Interviewer: The target is a nucleoside 2-deoxyribosyltransferase from Katanobacteria: MKCYIGYKFSNIADKQDLKMKVLSLAEHIISTGNTTFVLGRDVQNWHSSPFPMLKTLPHVFINMFKCDCLISLVTDNSTSTGLLVENILATLLMKKRGFLVVNPVNKHIYNFLSDPEFTLIFNNDEELPKSTDILLDRLKNSL

The starting design is a 91-residue minibinder: SSSSSKSKLRSKLRRILEELLKNEDNEDDAESIIKKNAALLYLIMVRNGLISYDPYDSDSKKLAEELYAAMSEEAREAVKSGTFEEYVLRQ

Computed backbone of the complex, before any changes:
């Protein structure tokens, strides 16, 4: 599967930690015979601000159209307009969507966009690969 | 009418994506395609509650401002007068 990896990067307290989590997730997905798109890695070279929205949206649109699924990594309680845009776009394009949510993050902000079957909660970085495997299997079988 | 409106928005979004795919190797052409469709993209954001001008959400405000500035003066006038959805769907 080609997996679009969504995450919030703006206004994150530890951006280096988030970057490493996102890259580790992408590496794990690749190791299981899949491909990934990561906006920070592939387009923005991890530049977070200012976000040139008119130059970035074409990449989001094109890669969301080409992907098989969107996987959203939720690591804090704060709102992300970018992640919400990505999830709305995936819904309009009828893409399968999944969430990987770190406990104890309150996922209330994304509840109207999430399906419990495709939402995995994990407690720490050691659990992330296992939760990812479960999610990938569910997404693959739903395609 | 809400169902018909969603169908029209999805069709228009698909057409934008097709045009972007034809020009994916040229970032200036891709940016121009986004600017040409700024009113539609603004409407999609308003319909989904992403454009609230929340003073505590700078990312939402910045995106909305860029799209609003990129749309035509006629489209901006339709936003101010409350006729924006009808204007966009007629295009």
């Amino acid at each position: 599967m080609k997996c679009y990896i969504g995450y919030k990067f703006s206004n994150i307290a530890d951006k280096q930690d988030l970057k490493m989590k996102v890259l580790s997730l992408a590496e794990h997905i690749i190791s299981t015979g899949n491909t990934t798109f990561v906006l920070g890695r592939d387009v923005q070279n991890w530049h977070s601000s200012p976000f040139p929205m008119l130059k970035t949206l074409p990449h989001v649109f094109i890669n969301m159209f080409k992907c098989d699924c969107l996987i959203s990594l939720v690591t804090d309680n704060s709102t992300s307009t970018g992640l919400l845009v990505e999830n709305i776009l995936a819904t309009l394009l009828m893409k399968k969507r999944g969430f990987l949510v770190v406990n104890p993050v309150n996922k209330h902000i994304y509840n109207f966009l999430s399906d419990p079957e495709f939402t995995l909660i994990f407690n720490n970085d050691e659990e992330l690969p296992k939760s990812t495997d479960i999610l990938l299997d569910r997404l693959k079988n739903s395609l | 009418s809400s169902s018909s409106s969603k169908s029209k928005l999805r069709s228009k979004l698909r057409r934008i994506l097709e045009e972007l795919l034809k020009n994916e190797d040229n970032e200036d052409d891709a940016e121009s395609i986004i600017k040409k469709n700024a009113a539609l993209l603004y409407l999609i954001m308003v319909r989904n509650g992403l454009i609230s001008y929340d003073p505590y959400d700078s990312d939402s405000k910045k995106l909305a401002e860029e799209l609003y500035a990129a749309m035509s003066e006629e489209a901006r006038e339709a936003v101010k007068s409350g006729t924006f959805e009808e204007y966009v769907l007629r295009q």

Where do they meet?

Designer: Three binder helices and their loops cover a largely hydrophobic, helical surface, including the target's Leu54, Pro58, Phe61, Ile62 and Phe65. All structures and binding effects here are model predictions, not measurements. Each variant is compared with the parent sequence, the best binder so far.

Interviewer: What is the expected outcome of changing leucine 13 to methionine?

Designer: Probably improved binding, so this becomes the parent sequence. In the first helix, leucine touches the target's Phe61, Leu89 and Leu92, while the more flexible methionine keeps only Phe61. The contacts don't explain the gain.

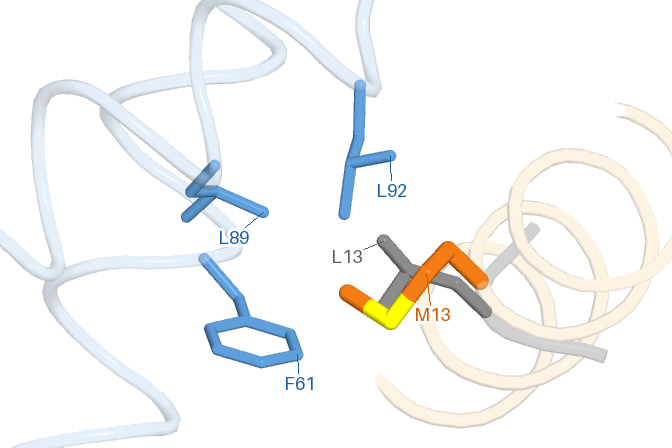
Leucine 13 to methionine beside target Phe61, Leu89 and Leu92, with the old side chain gray, the new orange and target residues blue. The close-ups each come from a single predicted structure, whose polar contacts are dashed; some don't hold up in repeat predictions, and the text doesn't count them.

Interviewer: Are leucine 17 to proline, asparagine 48 to tyrosine and leucine 50 to methionine together harmful or helpful?

Designer: Very harmful, the model predicts, with no reliable pose. Leu17 lies against target Phe61, Phe65 and Leu93, and both loop residues touch target Ile88. Proline may disrupt the first helix, but its effect isn't isolated.

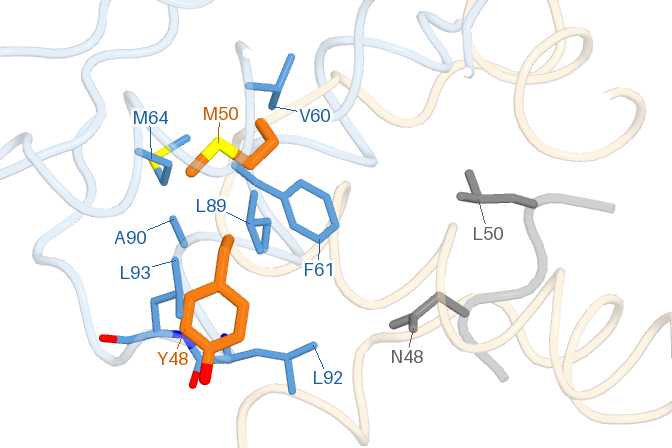
Replacements at 48 and 50, overlaid on the parent's pose near target Phe61, Leu89 and Leu92.

Interviewer: Is glutamate 24 to aspartate bad news for binding?

Designer: Yes, predicted binding is far worse, and placement becomes uncertain. From its loop, Glu24 rests on target Ile62 and forms a salt bridge with target Lys66. Aspartate keeps the charge but may lack the reach.

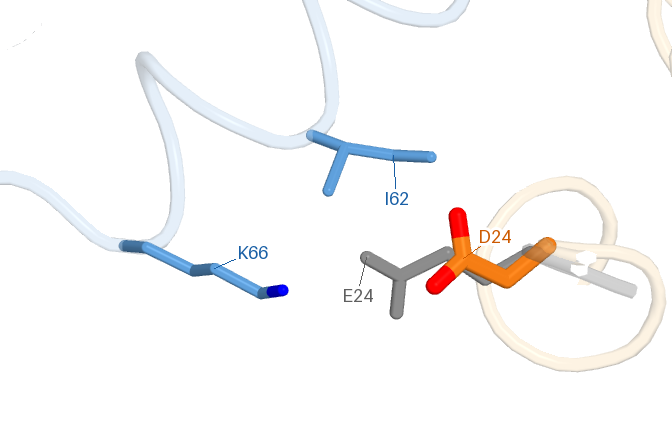
Glutamate 24 to aspartate beside target Ile62 and Lys66.

Interviewer: Is a variant with isoleucine 16 to leucine, lysine 62 to arginine and glutamate 66 to tryptophan the better binder?

Designer: No, it is predicted far worse, without a dependable pose. The original residues touch target Phe61, Pro50 and Leu54, respectively. Bulky tryptophan is the most drastic replacement, though any could be responsible.

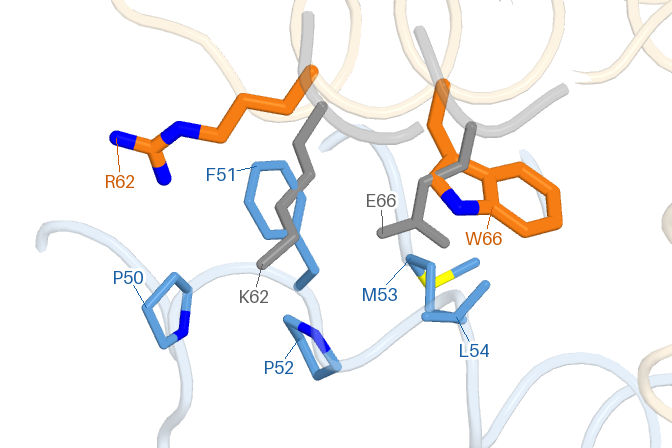
Replacements at 62 and 66 beside target Pro50 through Leu54.

Interviewer: Evaluate leucine 21 to phenylalanine against the parent sequence.

Designer: It probably underperforms badly, and its position is unresolved. Leu21, in the first helix, fits against target Ile62 and Phe65, where a rigid ring may be too large.

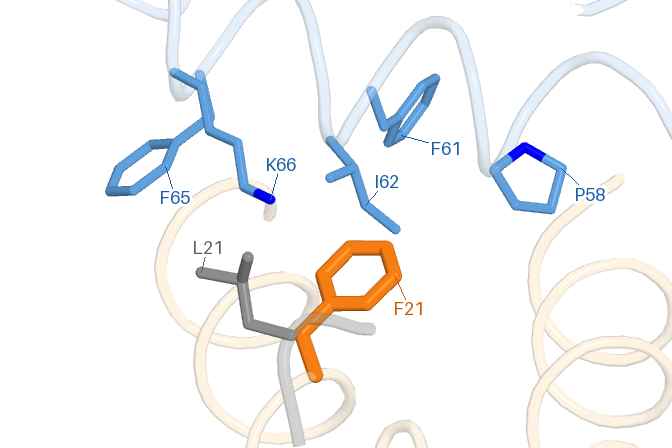
Leucine 21 to phenylalanine, overlaid on the parent's pose near target Ile62 and Phe65.

Interviewer: Do leucine 21 to tryptophan, glutamate 27 to histidine, leucine 41 to methionine and leucine 63 to tyrosine tighten or loosen the complex?

Designer: They greatly loosen the modelled complex, leaving no convincing arrangement. Glu27 only grazes target His59, while Leu41 and Leu63 meet target Phe61 and Met53. Another ring at 21 fits the crowding idea without proving it.

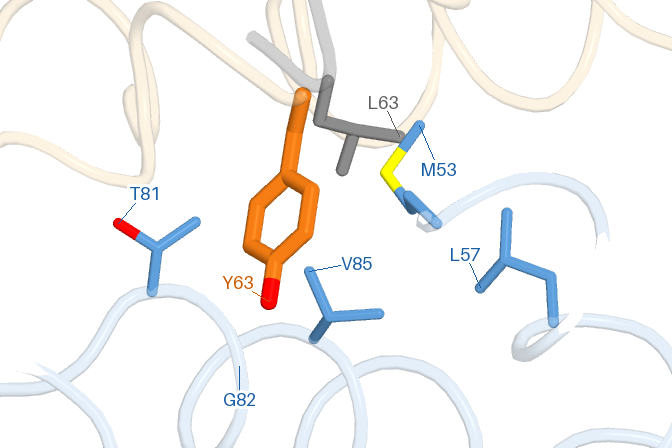
Leucine 63 to tyrosine near target Met53, Leu57 and Val85.

Interviewer: What do you expect from isoleucine 16 to glutamine, glutamate 27 to arginine, isoleucine 34 to valine and asparagine 48 to glycine?

Designer: Probably much weaker binding, with no trustworthy pose. Ile16 covers target Phe61, and Ile34 covers target Leu57 and Pro58. Polar or smaller substitutes may erode that packing, but the causes can't be separated.

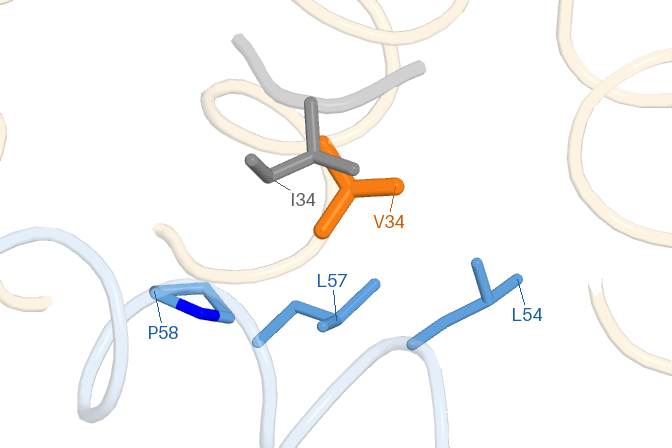
Isoleucine 34 to valine near target Leu54, Leu57 and Pro58.

Interviewer: Is glutamate 27 to tyrosine alone harmful or helpful?

Designer: Harmful, in the prediction. This second-helix residue now sits against target His59 instead of brushing it, and binder Ile34 gains target Phe61. However, binder Leu20 and Lys62 lose target Pro58 and Pro50, respectively, which may outweigh those gains.

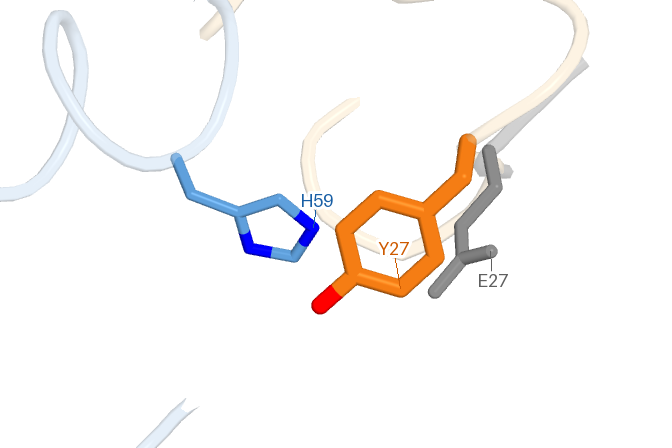
Glutamate 27 to tyrosine beside target His59.

Interviewer: Are arginine 10 to lysine, leucine 20 to phenylalanine and leucine 63 to aspartate bad news?

Designer: Yes, predicted binding falls sharply, and no clear pose emerges. Arg10 hydrogen-bonds to target Leu92's backbone, and Leu20 spans target Pro58, Phe61 and Ile62. Placing a charge against target Met53 at position 63 is one possible cause.

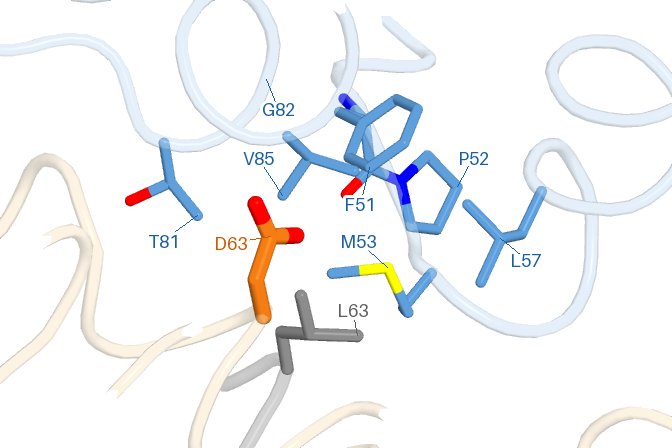
Leucine 63 to aspartate near target Met53, Leu57 and Val85.

Interviewer: Do arginine 10 to lysine, leucine 21 to glutamate, glutamate 24 to aspartate and aspartate 54 to tyrosine make a better binder?

Designer: No, a far worse one is predicted, with uncertain placement. Binder Asp54 has no lasting contact to lose. Aspartate at 24 is already costly alone, and a charge at 21 probably suits target Ile62 and Phe65 poorly.

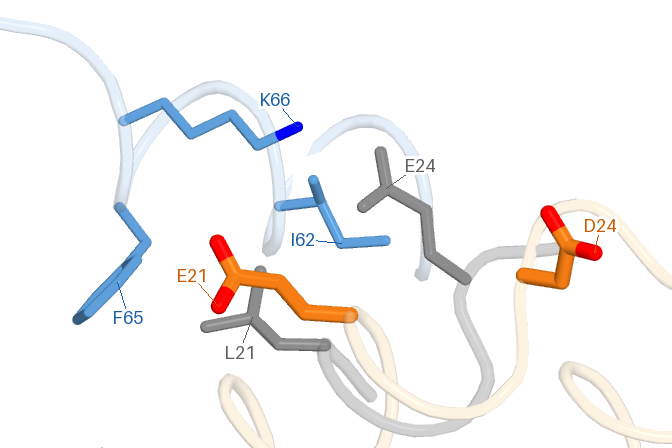
Replacements at 21 and 24 beside target Ile62, Phe65 and Lys66.

Interviewer: How does leucine 41 to glutamine compare with the parent sequence?

Designer: It probably falls far short, with no settled pose. Leu41 presses on target Phe61 from the second helix, and burying a polar amide there is likely unfavorable.

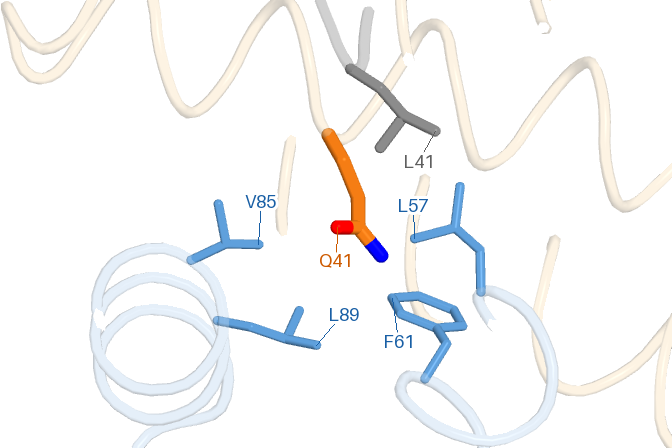
Leucine 41 to glutamine near target Leu57, Phe61, Val85 and Leu89.

Interviewer: Does glutamate 24 to leucine tighten or loosen the complex?

Designer: The model loosens it greatly and cannot place the binder reliably. Leucine could suit target Ile62 but cannot form the salt bridge with target Lys66. Taken with aspartate, this suggests both charge and length matter.

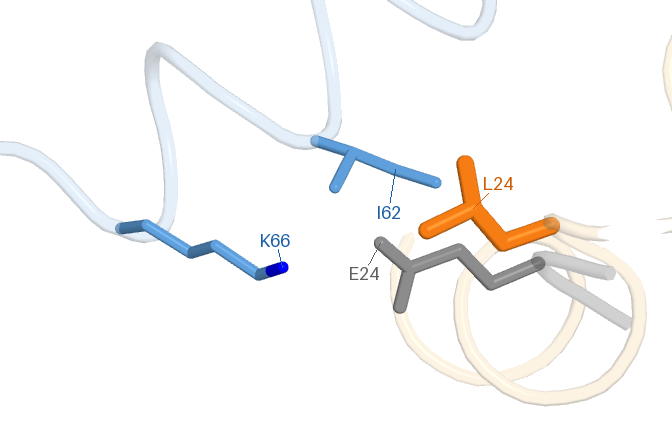
Glutamate 24 to leucine beside target Ile62 and Lys66.

Interviewer: What is expected of leucine 41 to histidine, aspartate 54 to threonine and glutamate 66 to serine?

Designer: Probably greatly diminished binding, and no firm pose. Histidine again puts polarity beside target Phe61, while serine may not reach target Leu54 as Glu66 does. Neither is tested alone.

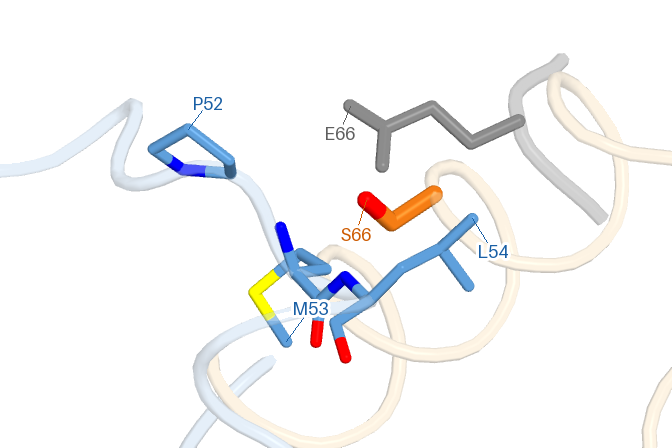
Glutamate 66 to serine, overlaid on the parent's pose near target Pro52, Met53 and Leu54.

Interviewer: Are alanine 30 to leucine, glutamate 31 to glycine and leucine 63 to lysine harmful or helpful?

Designer: They are computed to be very harmful, leaving the arrangement unclear. Leucine may crowd target Pro58, which Ala30 touches. Glycine cannot keep Glu31's salt bridge to target Lys55, and lysine brings charge near target Met53. Any could contribute.

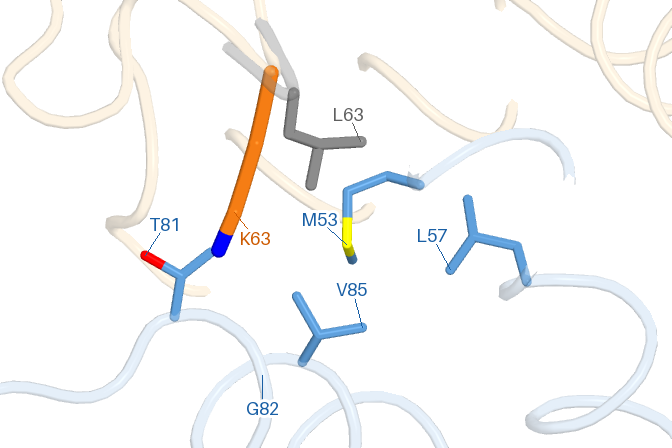
Leucine 63 to lysine, overlaid on the parent's pose near target Met53, Leu57 and Val85.

Interviewer: Are asparagine 48 to isoleucine, aspartate 59 to threonine, lysine 62 to isoleucine and leucine 63 to tyrosine bad news?

Designer: Yes, predicted binding is far poorer, with no credible pose. The original residues touch target Ile88, Ser10 and Thr81 (lightly), Pro50 and Met53. Every variant replacing Leu63 has suffered, but always with other replacements.

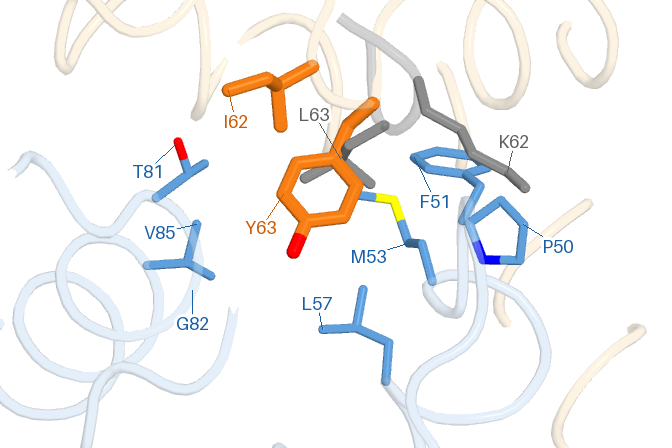
Replacements at 62 and 63 near target Pro50, Met53 and Leu57.

Interviewer: Do leucine 17 to alanine, leucine 20 to phenylalanine, leucine 50 to phenylalanine and serine 60 to histidine make a better binder?

Designer: Yes, it is predicted better and becomes the parent sequence. Ala17 keeps only target Phe65, perhaps making room for Phe20, which retains target Pro58, Phe61 and Ile62. His60 packs against and hydrogen-bonds to target Thr81, which serine merely skims. Phe50 loses leucine's contacts with target Leu84 and Ile88.

Elsewhere, binder Met13, Glu18 and Met45 gain contacts, while Arg10's hydrogen bond, Glu31's salt bridge and Leu21's contact with target Ile62 disappear. No single replacement can take the credit.

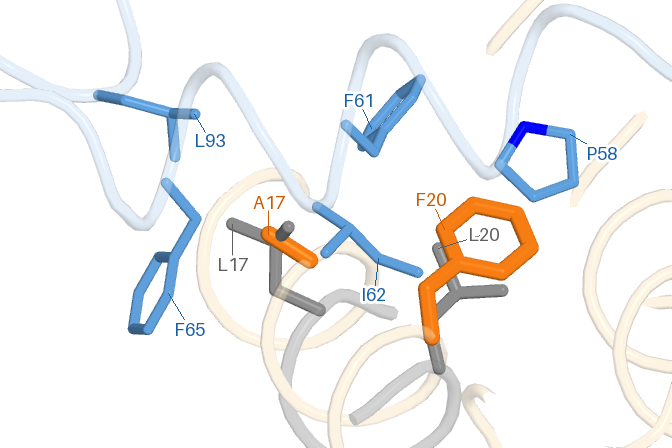
Replacements at 17 and 20 beside target Pro58, Phe61, Ile62, Phe65 and Leu93.

Interviewer: Evaluate leucine 21 to valine, methionine 45 to phenylalanine and tyrosine 53 to alanine together.

Designer: They probably far outperform the parent sequence, and all are carried forward. Val21 keeps target Phe65 and regains Ile62. In the second helix, Phe45 keeps target Phe61 and Val85 and trades Leu57 for Ile88. Ala53 grazes target Leu84, where tyrosine has no stable contact, and binder His60 adds a backbone hydrogen bond to target Thr81. Closer hydrophobic fit is a plausible explanation for the group.

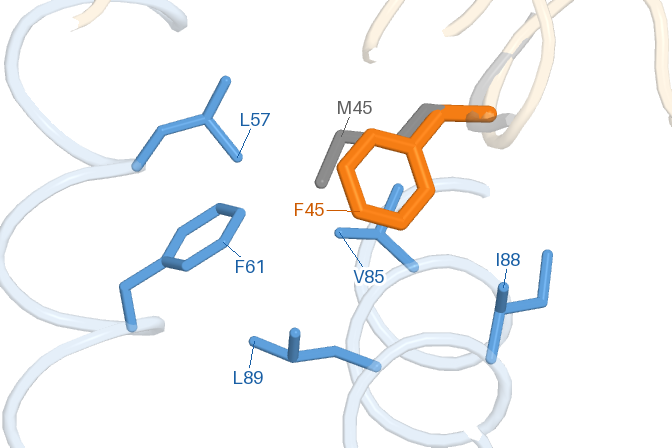
Methionine 45 to phenylalanine near target Leu57, Phe61, Val85 and Ile88.

Interviewer: Do phenylalanine 20 to histidine, aspartate 57 to glutamate and aspartate 59 to phenylalanine tighten or loosen the complex?

Designer: They loosen it greatly in the model, and the pose becomes doubtful. Histidine makes a hydrophobic contact more polar. Binder Asp57 and Asp59 hydrogen-bond to target Thr81 and Ser10, respectively, and a longer or nonpolar side chain could disrupt those bonds.

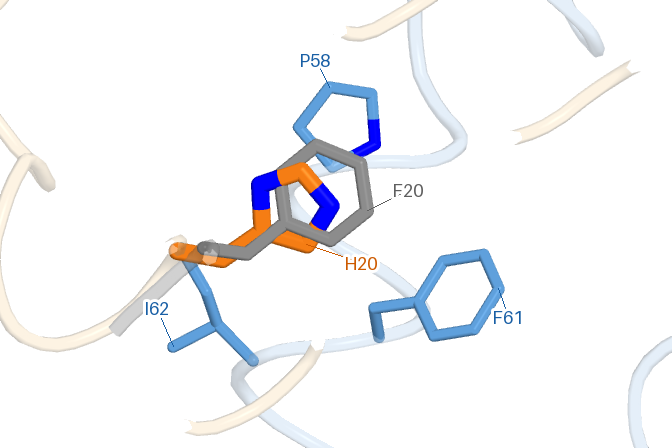
Phenylalanine 20 to histidine beside target Pro58, Phe61 and Ile62.

Interviewer: Which design comes out best?

Designer: The one combining Met13, Ala17, Phe20, Val21, Phe45, Phe50, Ala53 and His60. It is predicted to bind far better than the start, with a confidently modelled interface: SSSSSKSKLRSKMRRIAEEFVKNEDNEDDAESIIKKNAALLYLIFVRNGFISADPYDSDHKKLAEELYAAMSEEAREAVKSGTFEEYVLRQ

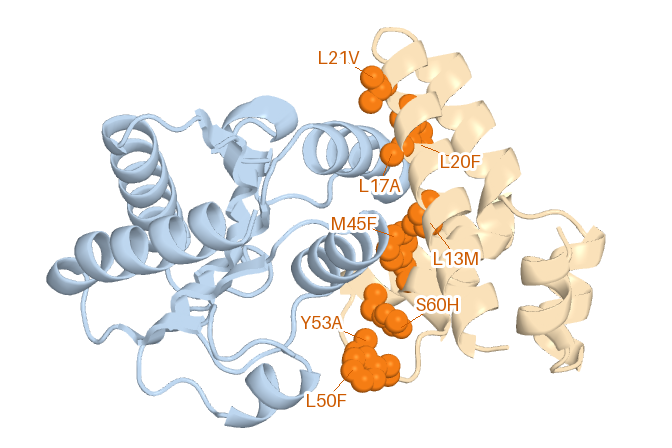
The final complex, with the target pale blue, the binder pale orange and side chains differing from the start as orange spheres.

Interviewer: What does this target want from a binder?

Designer: The predictions favor hydrophobic side chains around target Phe61, supplied by binder Met13, Ile16, Phe20, Leu41 and Phe45, with compact Ala17 and Val21 facing target Phe65. Binder Leu63 and Leu67 cover target Met53 and Leu54, and Phe50 now reaches target Phe112.

On the polar side, they favor glutamate at 24 for target Lys66, and hydrogen-bonding residues at 57, 59 and 60 for target Thr81 and Ser10, though that group's evidence comes only from combined replacements. The clearest things to avoid are shortening or neutralizing Glu24, a large ring at 21, a polar residue at 41 and tyrosine at 27.